# A helical minibinder against zinc finger BED domain-containing protein 4

This site poses a problem of mixed chemistry: hydrophobic side chains on the target's helices lie among charged ones, and a binder must cover the greasy surface without burying unpaired charges. The target is a segment of zinc finger BED domain-containing protein 4 from Clupeocephala.

Target sequence: MVRDALKVMKATLDKVKGMVEFFHKSTRATEKLKSTQRQMDMPELRLKQDCATRWNSTLYMLKRVLESKDAIISTLALINAHIDALDQEEWEALQETCTVLELFEQVTVEISSERYI

Starting binder: DDDDDEEVFAFIFRLWLRFELFFAIVLARADNPEEREEVYRKFMRALERVNRKLRRLFRALRRIARRRRRKKEKKKKKKD

Co-folded model of the target and the binder:
């Protein structure tokens, strides 16, 4: 039971990492994402890659992806990209993952900076 | 398969180790028993918050895993 859930989480995170890598390797996809963000009146932000040397880089990658969800979905459809898409349940699980990671960050700050330094 | 499981466990383990390390540091800086007790209370409240969100995450993940098993079973039945 726990093992199956962890496999789903791994697979979902791998899809996100692959999607982010696709945008980073393709100037065409990156420019189309910016155009789509502009049309949707969203910030024109680049997606962030996960960096193994920073403990919270996974959190920031996920936050940027979730922030840009609608623009990403639209862009991938417009350019007919051949990458594995996330379904609605996977997007929901991604949001819950981000919520857990945000809470870890918040709690760490609360415990370590109780005196507001 | 086994490598995949190890990667996921390592991710969760690193998060948990960082959380415990921060708690130990803050506890070591407490000057008196009253401050130590307050740090412990804050830590226990934080654990409850984390546990609630983890339960929600795992419920969502298990729903996906269950759906994928049913699709696999239907596909095998149609082949048979």
């Amino acid at each position: 039971m726990v093992r199956d859930a962890l496999k789903v989480m791994k697979a979902t995170l791998d899809k996100v990492k692959g999607m982010v890598e696709f945008f980073h390797k393709s100037t065409r996809a990156t420019e189309k994402l910016k155009s789509t963000q502009r049309q949707m009146d969203m910030p024109e932000l680049r997606l962030k890659q996960d960096c193994a040397t920073r403990w919270n880089s996974t959190l920031y990658m996920l936050k940027r992806v979730l922030e840009s969800k609608d623009a990403i979905i639209s862009t991938l459809a417009l350019i007919n990209a051949h990458i594995d898409a996330l379904d609605q349940e996977e997007w929901e699980a991604l949001q819950e993952t981000c919520t857990v990671l945000e809470l870890f960050e918040q709690v760490t700050v609360e415990i370590s900076s109780e005196r507001y330094i | 398969d086994d490598d995949d499981d190890e990667e996921v466990f390592a991710f969760i383990f690193r998060l948990w180790l960082r959380f415990e390390l921060f708690f130990a540091i803050v506890l070591a800086r407490a000057d008196n028993p009253e401050e130590r007790e307050e740090v412990y209370r804050k830590f226990m409240r934080a654990l409850e918050r984390v546990n609630r969100k983890l339960r929600r995450l795992f419920r969502a993940l298990r729903r996906i895993a269950r759906r994928r098993r049913r699709k696999k079973e239907k596909k095998k039945k149609k082949k048979d």

The binder meets the target with two helices, and every change below is to the binder. All structures and binding outcomes are computational estimates, and none has been measured.

## The charged rim and the hydrophobic face

The first design changes glutamate 7 to serine, valine 50 to leucine, arginine 67 to alanine and arginine 68 to lysine. Predicted affinity is about level with the starting binder, which remains the running best. Leu50 covers target Leu103 and Phe104, as valine did. Salt bridges to target Lys10, Asp87, Glu89 and Glu90 disappear, so they may be worth little, unless another change compensates.

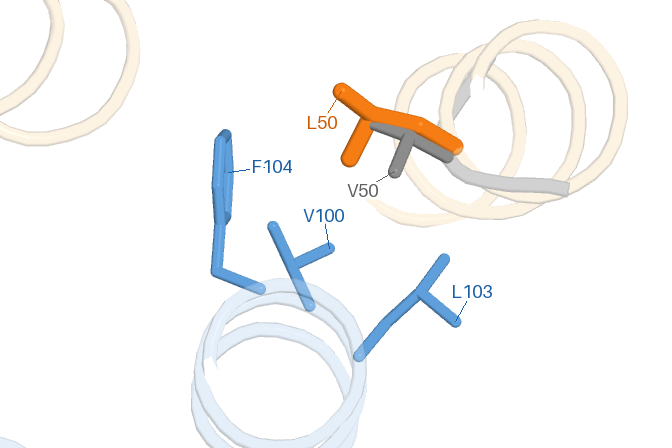
Valine 50 to leucine near target Val100, Leu103 and Phe104, with the old side chain gray, the new one orange and target residues blue. Only one of the repeated predictions is pictured each time, with dashes for its possible hydrogen bonds; the text goes by what most predictions agree on, which may be fewer bonds.

The next changes valine 8 to leucine, alanine 46 to isoleucine, phenylalanine 58 to valine and isoleucine 64 to arginine. Predicted binding weakens sharply, and the complex has no reliable geometry. Ile64 lay against target Val8, Glu89 and Glu90. Arginine might suit the glutamates but not the valine, while extra bulk at position 46 could crowd target Val107.

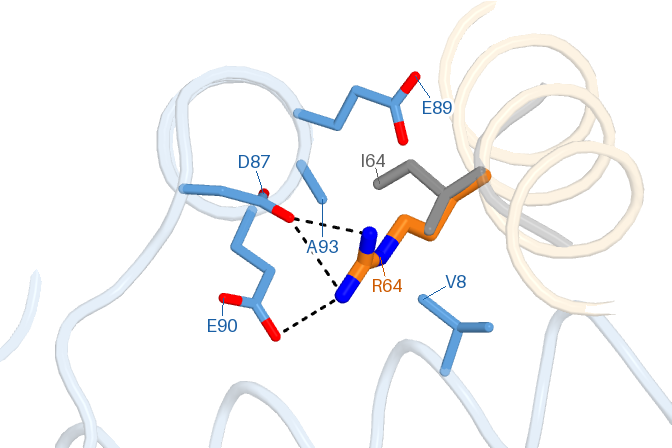
Isoleucine 64 to arginine, with target Val8, Asp87, Glu89, Glu90 and Ala93.

## Around target Trp55 and Phe104

Introducing tryptophan 16 to tyrosine, arginine 18 to histidine and arginine 67 to alanine raises predicted affinity, and this design becomes the running best. Trp16 had no consistent partner, whereas Tyr16 rests on target Phe104. His18 keeps arginine's contact with target Trp55, now ring against ring. Added aromatic packing plausibly outweighs the salt bridges that Arg67 made with target Asp87 and Glu89.

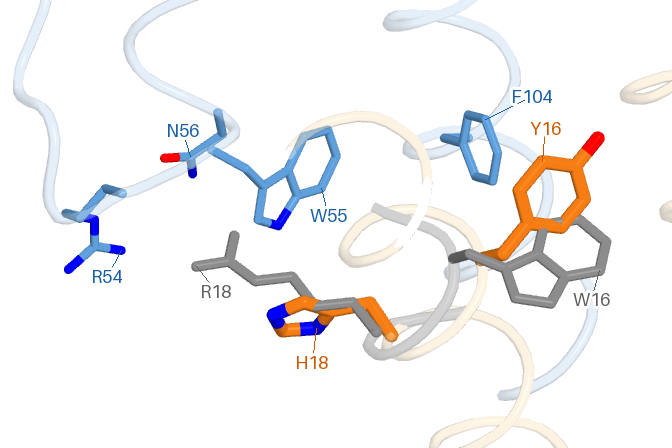
Arginine 18 to histidine and tryptophan 16 to tyrosine, with target Arg54, Trp55, Asn56 and Phe104.

After leucine 15 to methionine, arginine 62 to glycine and arginine 68 to histidine, modelled binding is greatly reduced. Met15 retains leucine's partners, target Trp55, Leu101 and Phe104. His68 gives up the salt bridge to target Glu90, and Gly62 may loosen the second helix, but the contacts alone hardly explain so large a drop.

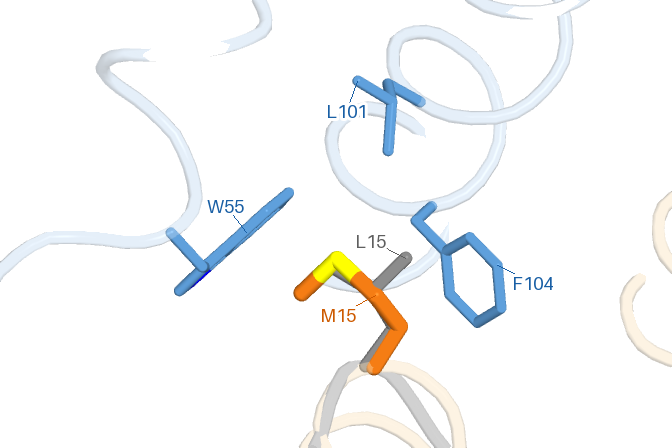
Leucine 15 to methionine, with target Trp55, Leu101 and Phe104.

On this prediction, glutamate 7 to aspartate, leucine 15 to histidine and lysine 42 to arginine make binding weaker. His15 adds a hydrogen bond to the backbone of target Trp55 and Arg42 pairs with target Glu114, but the shorter Asp7 lets go of target Lys10. The new bonds may not repay the cost of placing a polar ring in hydrophobic surroundings.

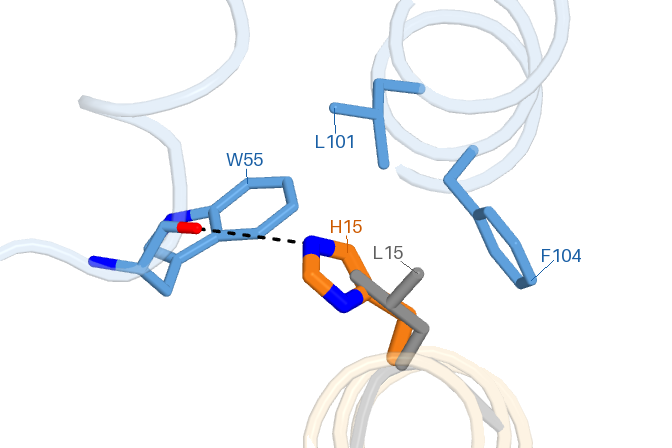
Leucine 15 to histidine, with target Trp55, Leu101 and Phe104.

## Along the target's first helix

For the design with phenylalanine 19 to tyrosine, phenylalanine 22 to glutamate, lysine 42 to histidine and leucine 61 to arginine, computed affinity declines steeply. No dependable pose emerges. Leu61 sat on target Ala5, Val8 and Met9, which offer arginine no countercharge. Phe19, against target Phe104, Val107 and Ile111, and Phe22, against target Thr108, also turn more polar, so several changes could be responsible.

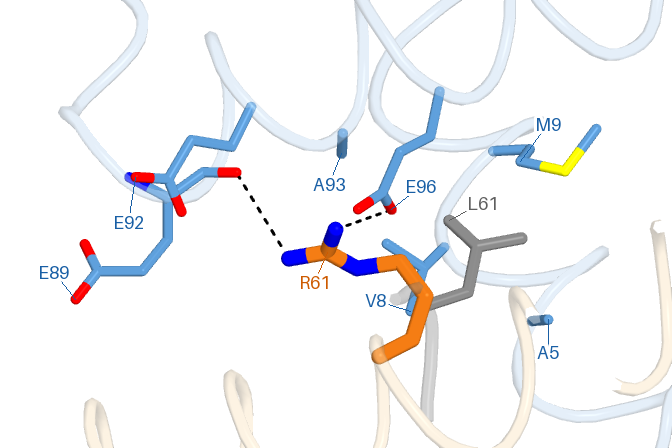
Leucine 61 to arginine, with target Ala5, Val8, Met9, Glu89, Glu92, Ala93 and Glu96.

Valine 8 to leucine, isoleucine 64 to leucine and arginine 69 to tyrosine bring a large predicted decline from the running best. The binder's placement becomes uncertain. Tyrosine cannot reproduce Arg69's salt bridge to target Asp4, and the leucines reshape side chains that met target Leu6, Met9, Lys10, Val8 and Glu89. Either effect could matter.

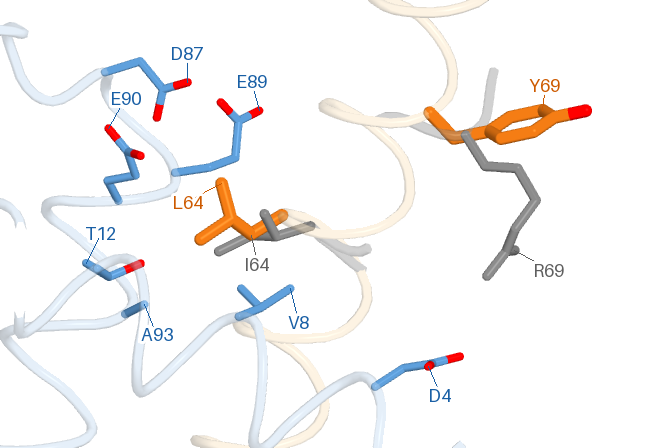
Isoleucine 64 to leucine and arginine 69 to tyrosine, with target Asp4, Val8, Thr12, Asp87, Glu89, Glu90 and Ala93.

With glutamate 7 to threonine, valine 8 to leucine and lysine 76 to proline, binding is predicted to be much weaker. Leu8 still touches target Leu6 and Met9, but positions 7 and 8 both lose target Lys10. Pro76, like the lysine before it, has no steady partner, though it could disrupt the end of the second helix.

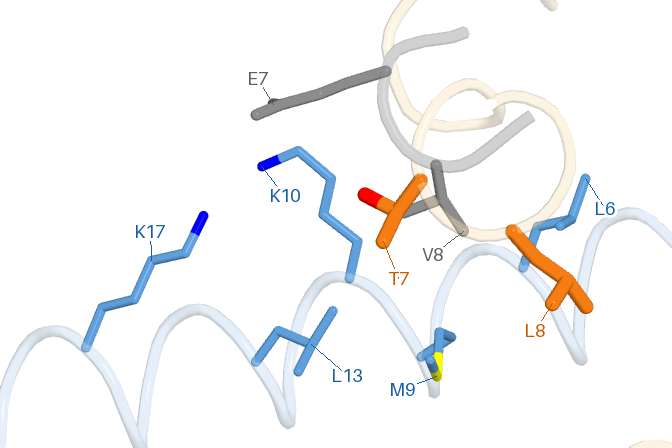
Valine 8 to leucine and glutamate 7 to threonine, with target Leu6, Met9, Lys10, Leu13 and Lys17.

## Target Leu103 and the interface edges

Introducing phenylalanine 22 to glutamine, valine 50 to methionine and lysine 53 to histidine lowers predicted affinity. Gln22 gains a hydrogen bond to target Ser112, and Met50 keeps target Leu103 and Phe104. However, His53 no longer reaches target Thr99, binder Val26 leaves target Ser112 and binder Phe43 leaves target Ile111. The lost packing may outweigh the polar gain.

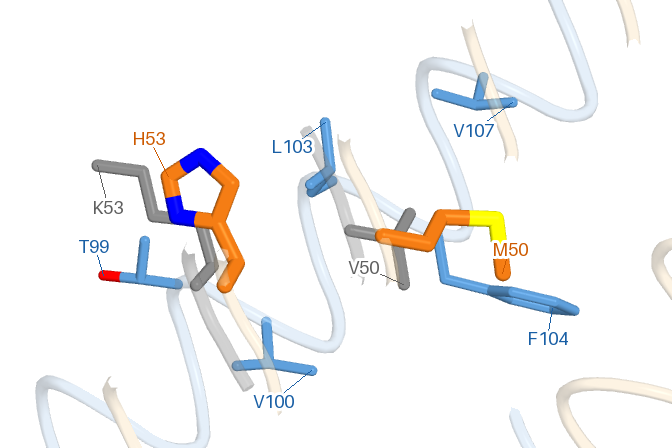
Lysine 53 to histidine and valine 50 to methionine, with target Thr99, Val100, Leu103, Phe104 and Val107.

After glutamate 7 to aspartate, phenylalanine 9 to tyrosine, isoleucine 12 to leucine and arginine 68 to phenylalanine, expected binding falls far, with no trustworthy arrangement of the complex. Phe9 and Ile12 only grazed the target. The likelier costs lie at the edges, where phenylalanine cannot pair with target Glu90 and aspartate may fall short of target Lys10.

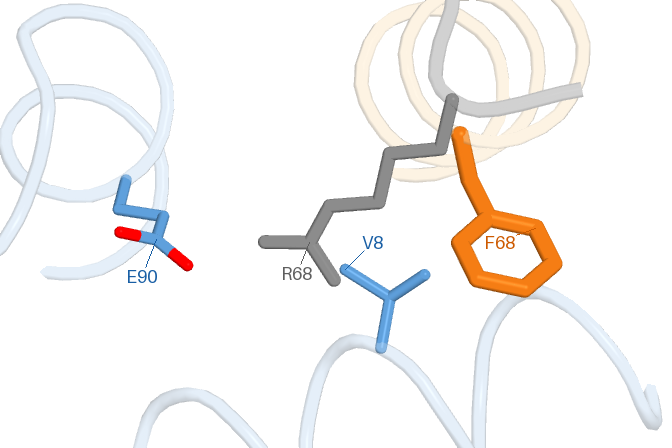
Arginine 68 to phenylalanine, laid onto the earlier design's pose, with target Val8 and Glu90.

On this prediction, leucine 54 to alanine, arginine 56 to valine, arginine 63 to glutamine and arginine 68 to lysine make binding far weaker. Lys68 preserves the salt bridge to target Glu90, but Val56 loses the one to target Glu96. The binder shifts, and its Asp4 and Asp5 lose contacts with target Arg3, Lys7 and Lys10. Leu54 only brushed target Val100, so shrinking it may matter more for the binder's own fold.

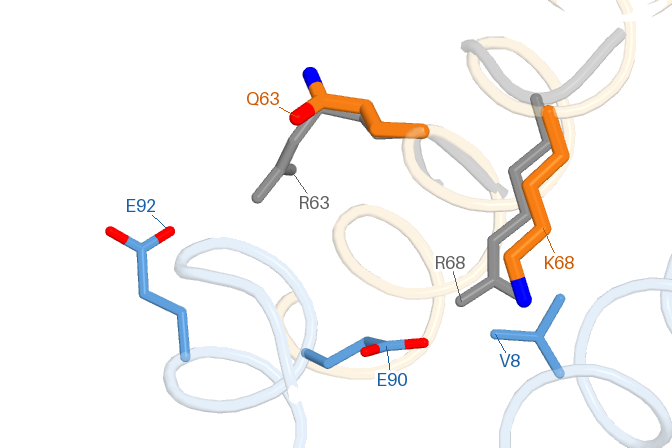
Arginine 68 to lysine and arginine 63 to glutamine, with target Val8, Glu90 and Glu92.

## Beside target Val8 and Met9

For the design with aspartate 5 to glutamate, valine 8 to tyrosine, valine 26 to tryptophan and leucine 61 to valine, modelled affinity drops heavily. The pose is unresolved. Val8 fitted against target Leu6, Met9 and Lys10, and Val26 against target Ile111 and Ser112. Large rings at these positions could hold the surfaces apart, and the effect of Val61 cannot be separated from theirs.

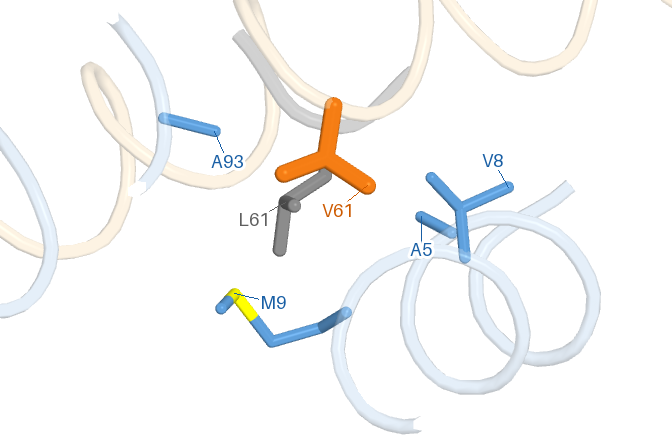
Leucine 61 to valine, with target Ala5, Val8, Met9 and Ala93.

Tyrosine 16 to valine, lysine 42 to aspartate and isoleucine 64 to glutamate produce another large predicted decline, again without a credible pose. Valine removes the ring that rested on target Phe104. Asp42 would lie near target Glu110, and Glu64 near target Glu89, so charge repulsion is a reasonable suspect.

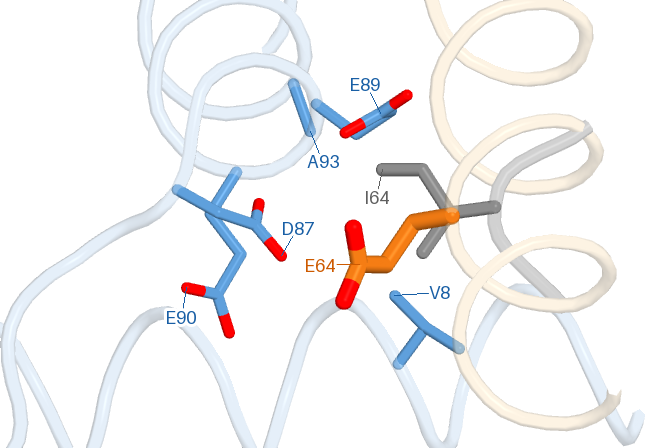
Isoleucine 64 to glutamate, with target Val8, Asp87, Glu89, Glu90 and Ala93.

## Target Leu101 to Thr108

With phenylalanine 11 to isoleucine, leucine 15 to alanine, phenylalanine 22 to valine and valine 50 to leucine, predicted binding improves, and these changes are carried forward. Ile11 keeps target Thr58 and Leu101 but leaves Trp55, while Ala15 keeps target Trp55 and Phe104 but leaves Leu101. Val22 and Leu50 retain their predecessors' partners.

Smaller side chains may let the first helix settle more comfortably. Binder Ile12 now reaches target Phe104, binder Phe19 trades that residue for target Thr108, and binder Glu7 adds a salt bridge to target Lys17. This reading fits the poorer designs with bulkier methionine or histidine at position 15, although no change is isolated.

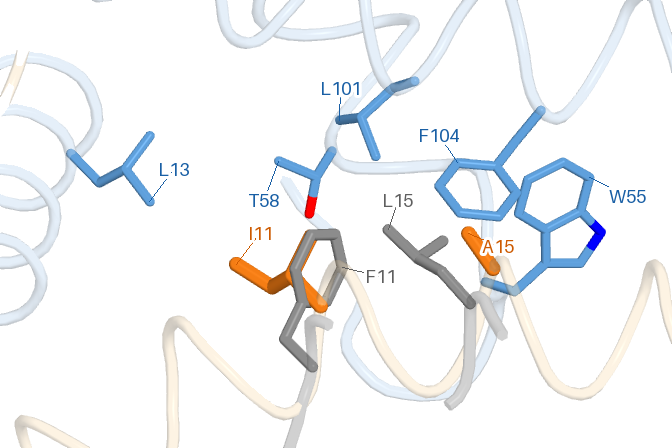
Phenylalanine 11 to isoleucine and leucine 15 to alanine, with target Leu13, Trp55, Thr58, Leu101 and Phe104.

## Target Glu89, Glu90 and their neighbors

Introducing glutamate 7 to serine, valine 22 to isoleucine, arginine 49 to proline and isoleucine 64 to methionine greatly lowers predicted affinity and leaves the binding mode undefined. Proline probably distorts the second helix, and it removes an arginine that lay on target Leu103 and paired with target Glu110. Ser7 cannot form glutamate's salt bridges either, so little can be concluded about Ile22 or Met64.

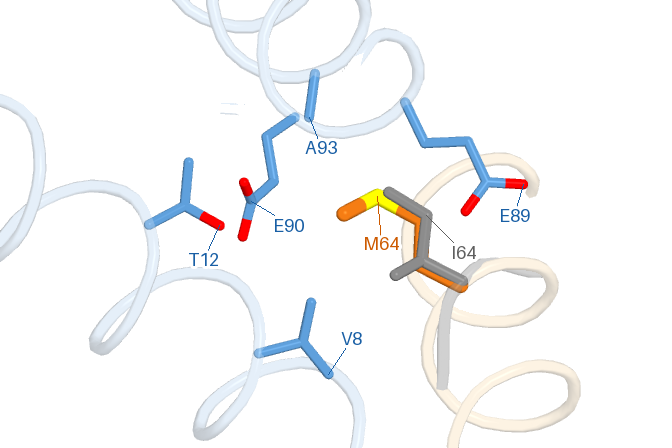
Isoleucine 64 to methionine, with target Val8, Thr12, Glu89, Glu90 and Ala93.

After glutamate 6 to aspartate, valine 8 to leucine, leucine 61 to valine and isoleucine 64 to leucine, computed binding is stronger, making this the running best. Val61 keeps target Ala5 and Met9 but releases Val8, which Leu64 still covers while extending to target Met9 and Glu90. Leu8 rests on target Leu6 and Met9, and Asp6 only skims the surface. Binder Arg63 gains a salt bridge to target Glu92, while binder Phe58 loses its contacts.

Leu8, Val61 and Leu64 each appeared in much poorer designs, but never all together. Their value seems to depend on context, perhaps because the smaller Val61 makes room for the leucines.

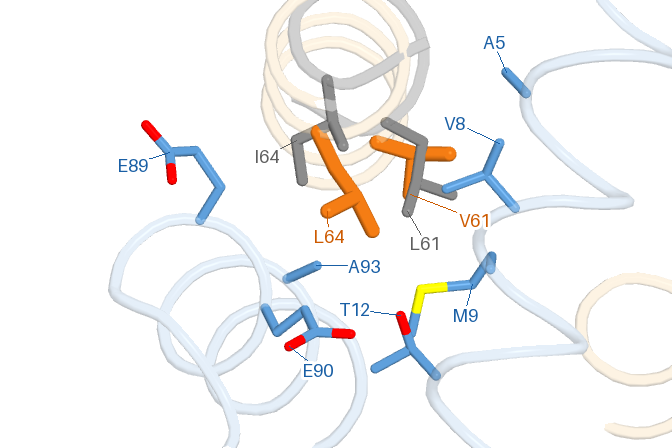
Isoleucine 64 to leucine and leucine 61 to valine, with target Ala5, Val8, Met9, Thr12, Glu89, Glu90 and Ala93.

## What the target asks of a binder

That last design is the best overall, with a confidently modelled interface and predicted binding far stronger than at the start.

Final binder: DDDDDDELFAIIFRAYLHFELVFAIVLARADNPEEREEVYRKFMRALERLNRKLRRLFRAVRRLARARRRKKEKKKKKKD

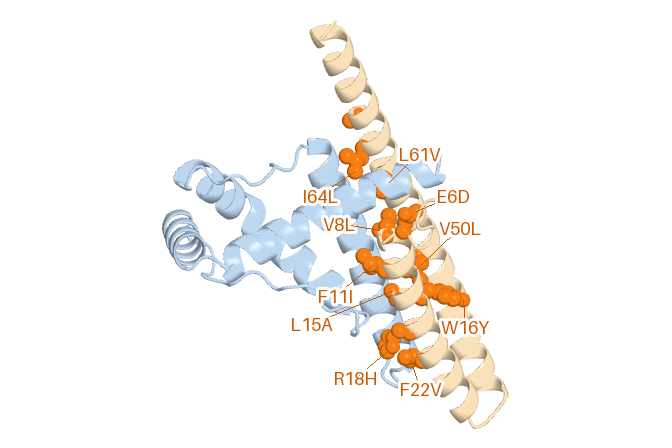
The whole final complex, with the target pale blue, the binder pale orange and side chains that differ from the start as orange spheres.

The predictions favor a closely fitted hydrophobic center, though every design combines several changes and single preferences remain inferences. Against target Trp55, Leu101 and Phe104, they favor compact binder residues Ile11, Ile12 and Ala15 beside the rings of Tyr16 and His18. Binder Phe19, Val22 and Leu50 extend the nonpolar cover from target Leu103 to Ser112. Around target Met9, binder Leu8, Val61 and Leu64 are best treated as a set.

At the rim, the favored design keeps binder Glu7 opposite target Lys17, and long basic side chains at positions 49, 56, 63 and 68 opposite target Glu110, Glu96, Glu92 and Glu90. Arg67 appears dispensable. The predictions argue against charges at positions 61 and 64, large rings at 8 and 26, proline or glycine within the helices, and hydrogen bonds gained at the expense of hydrophobic packing.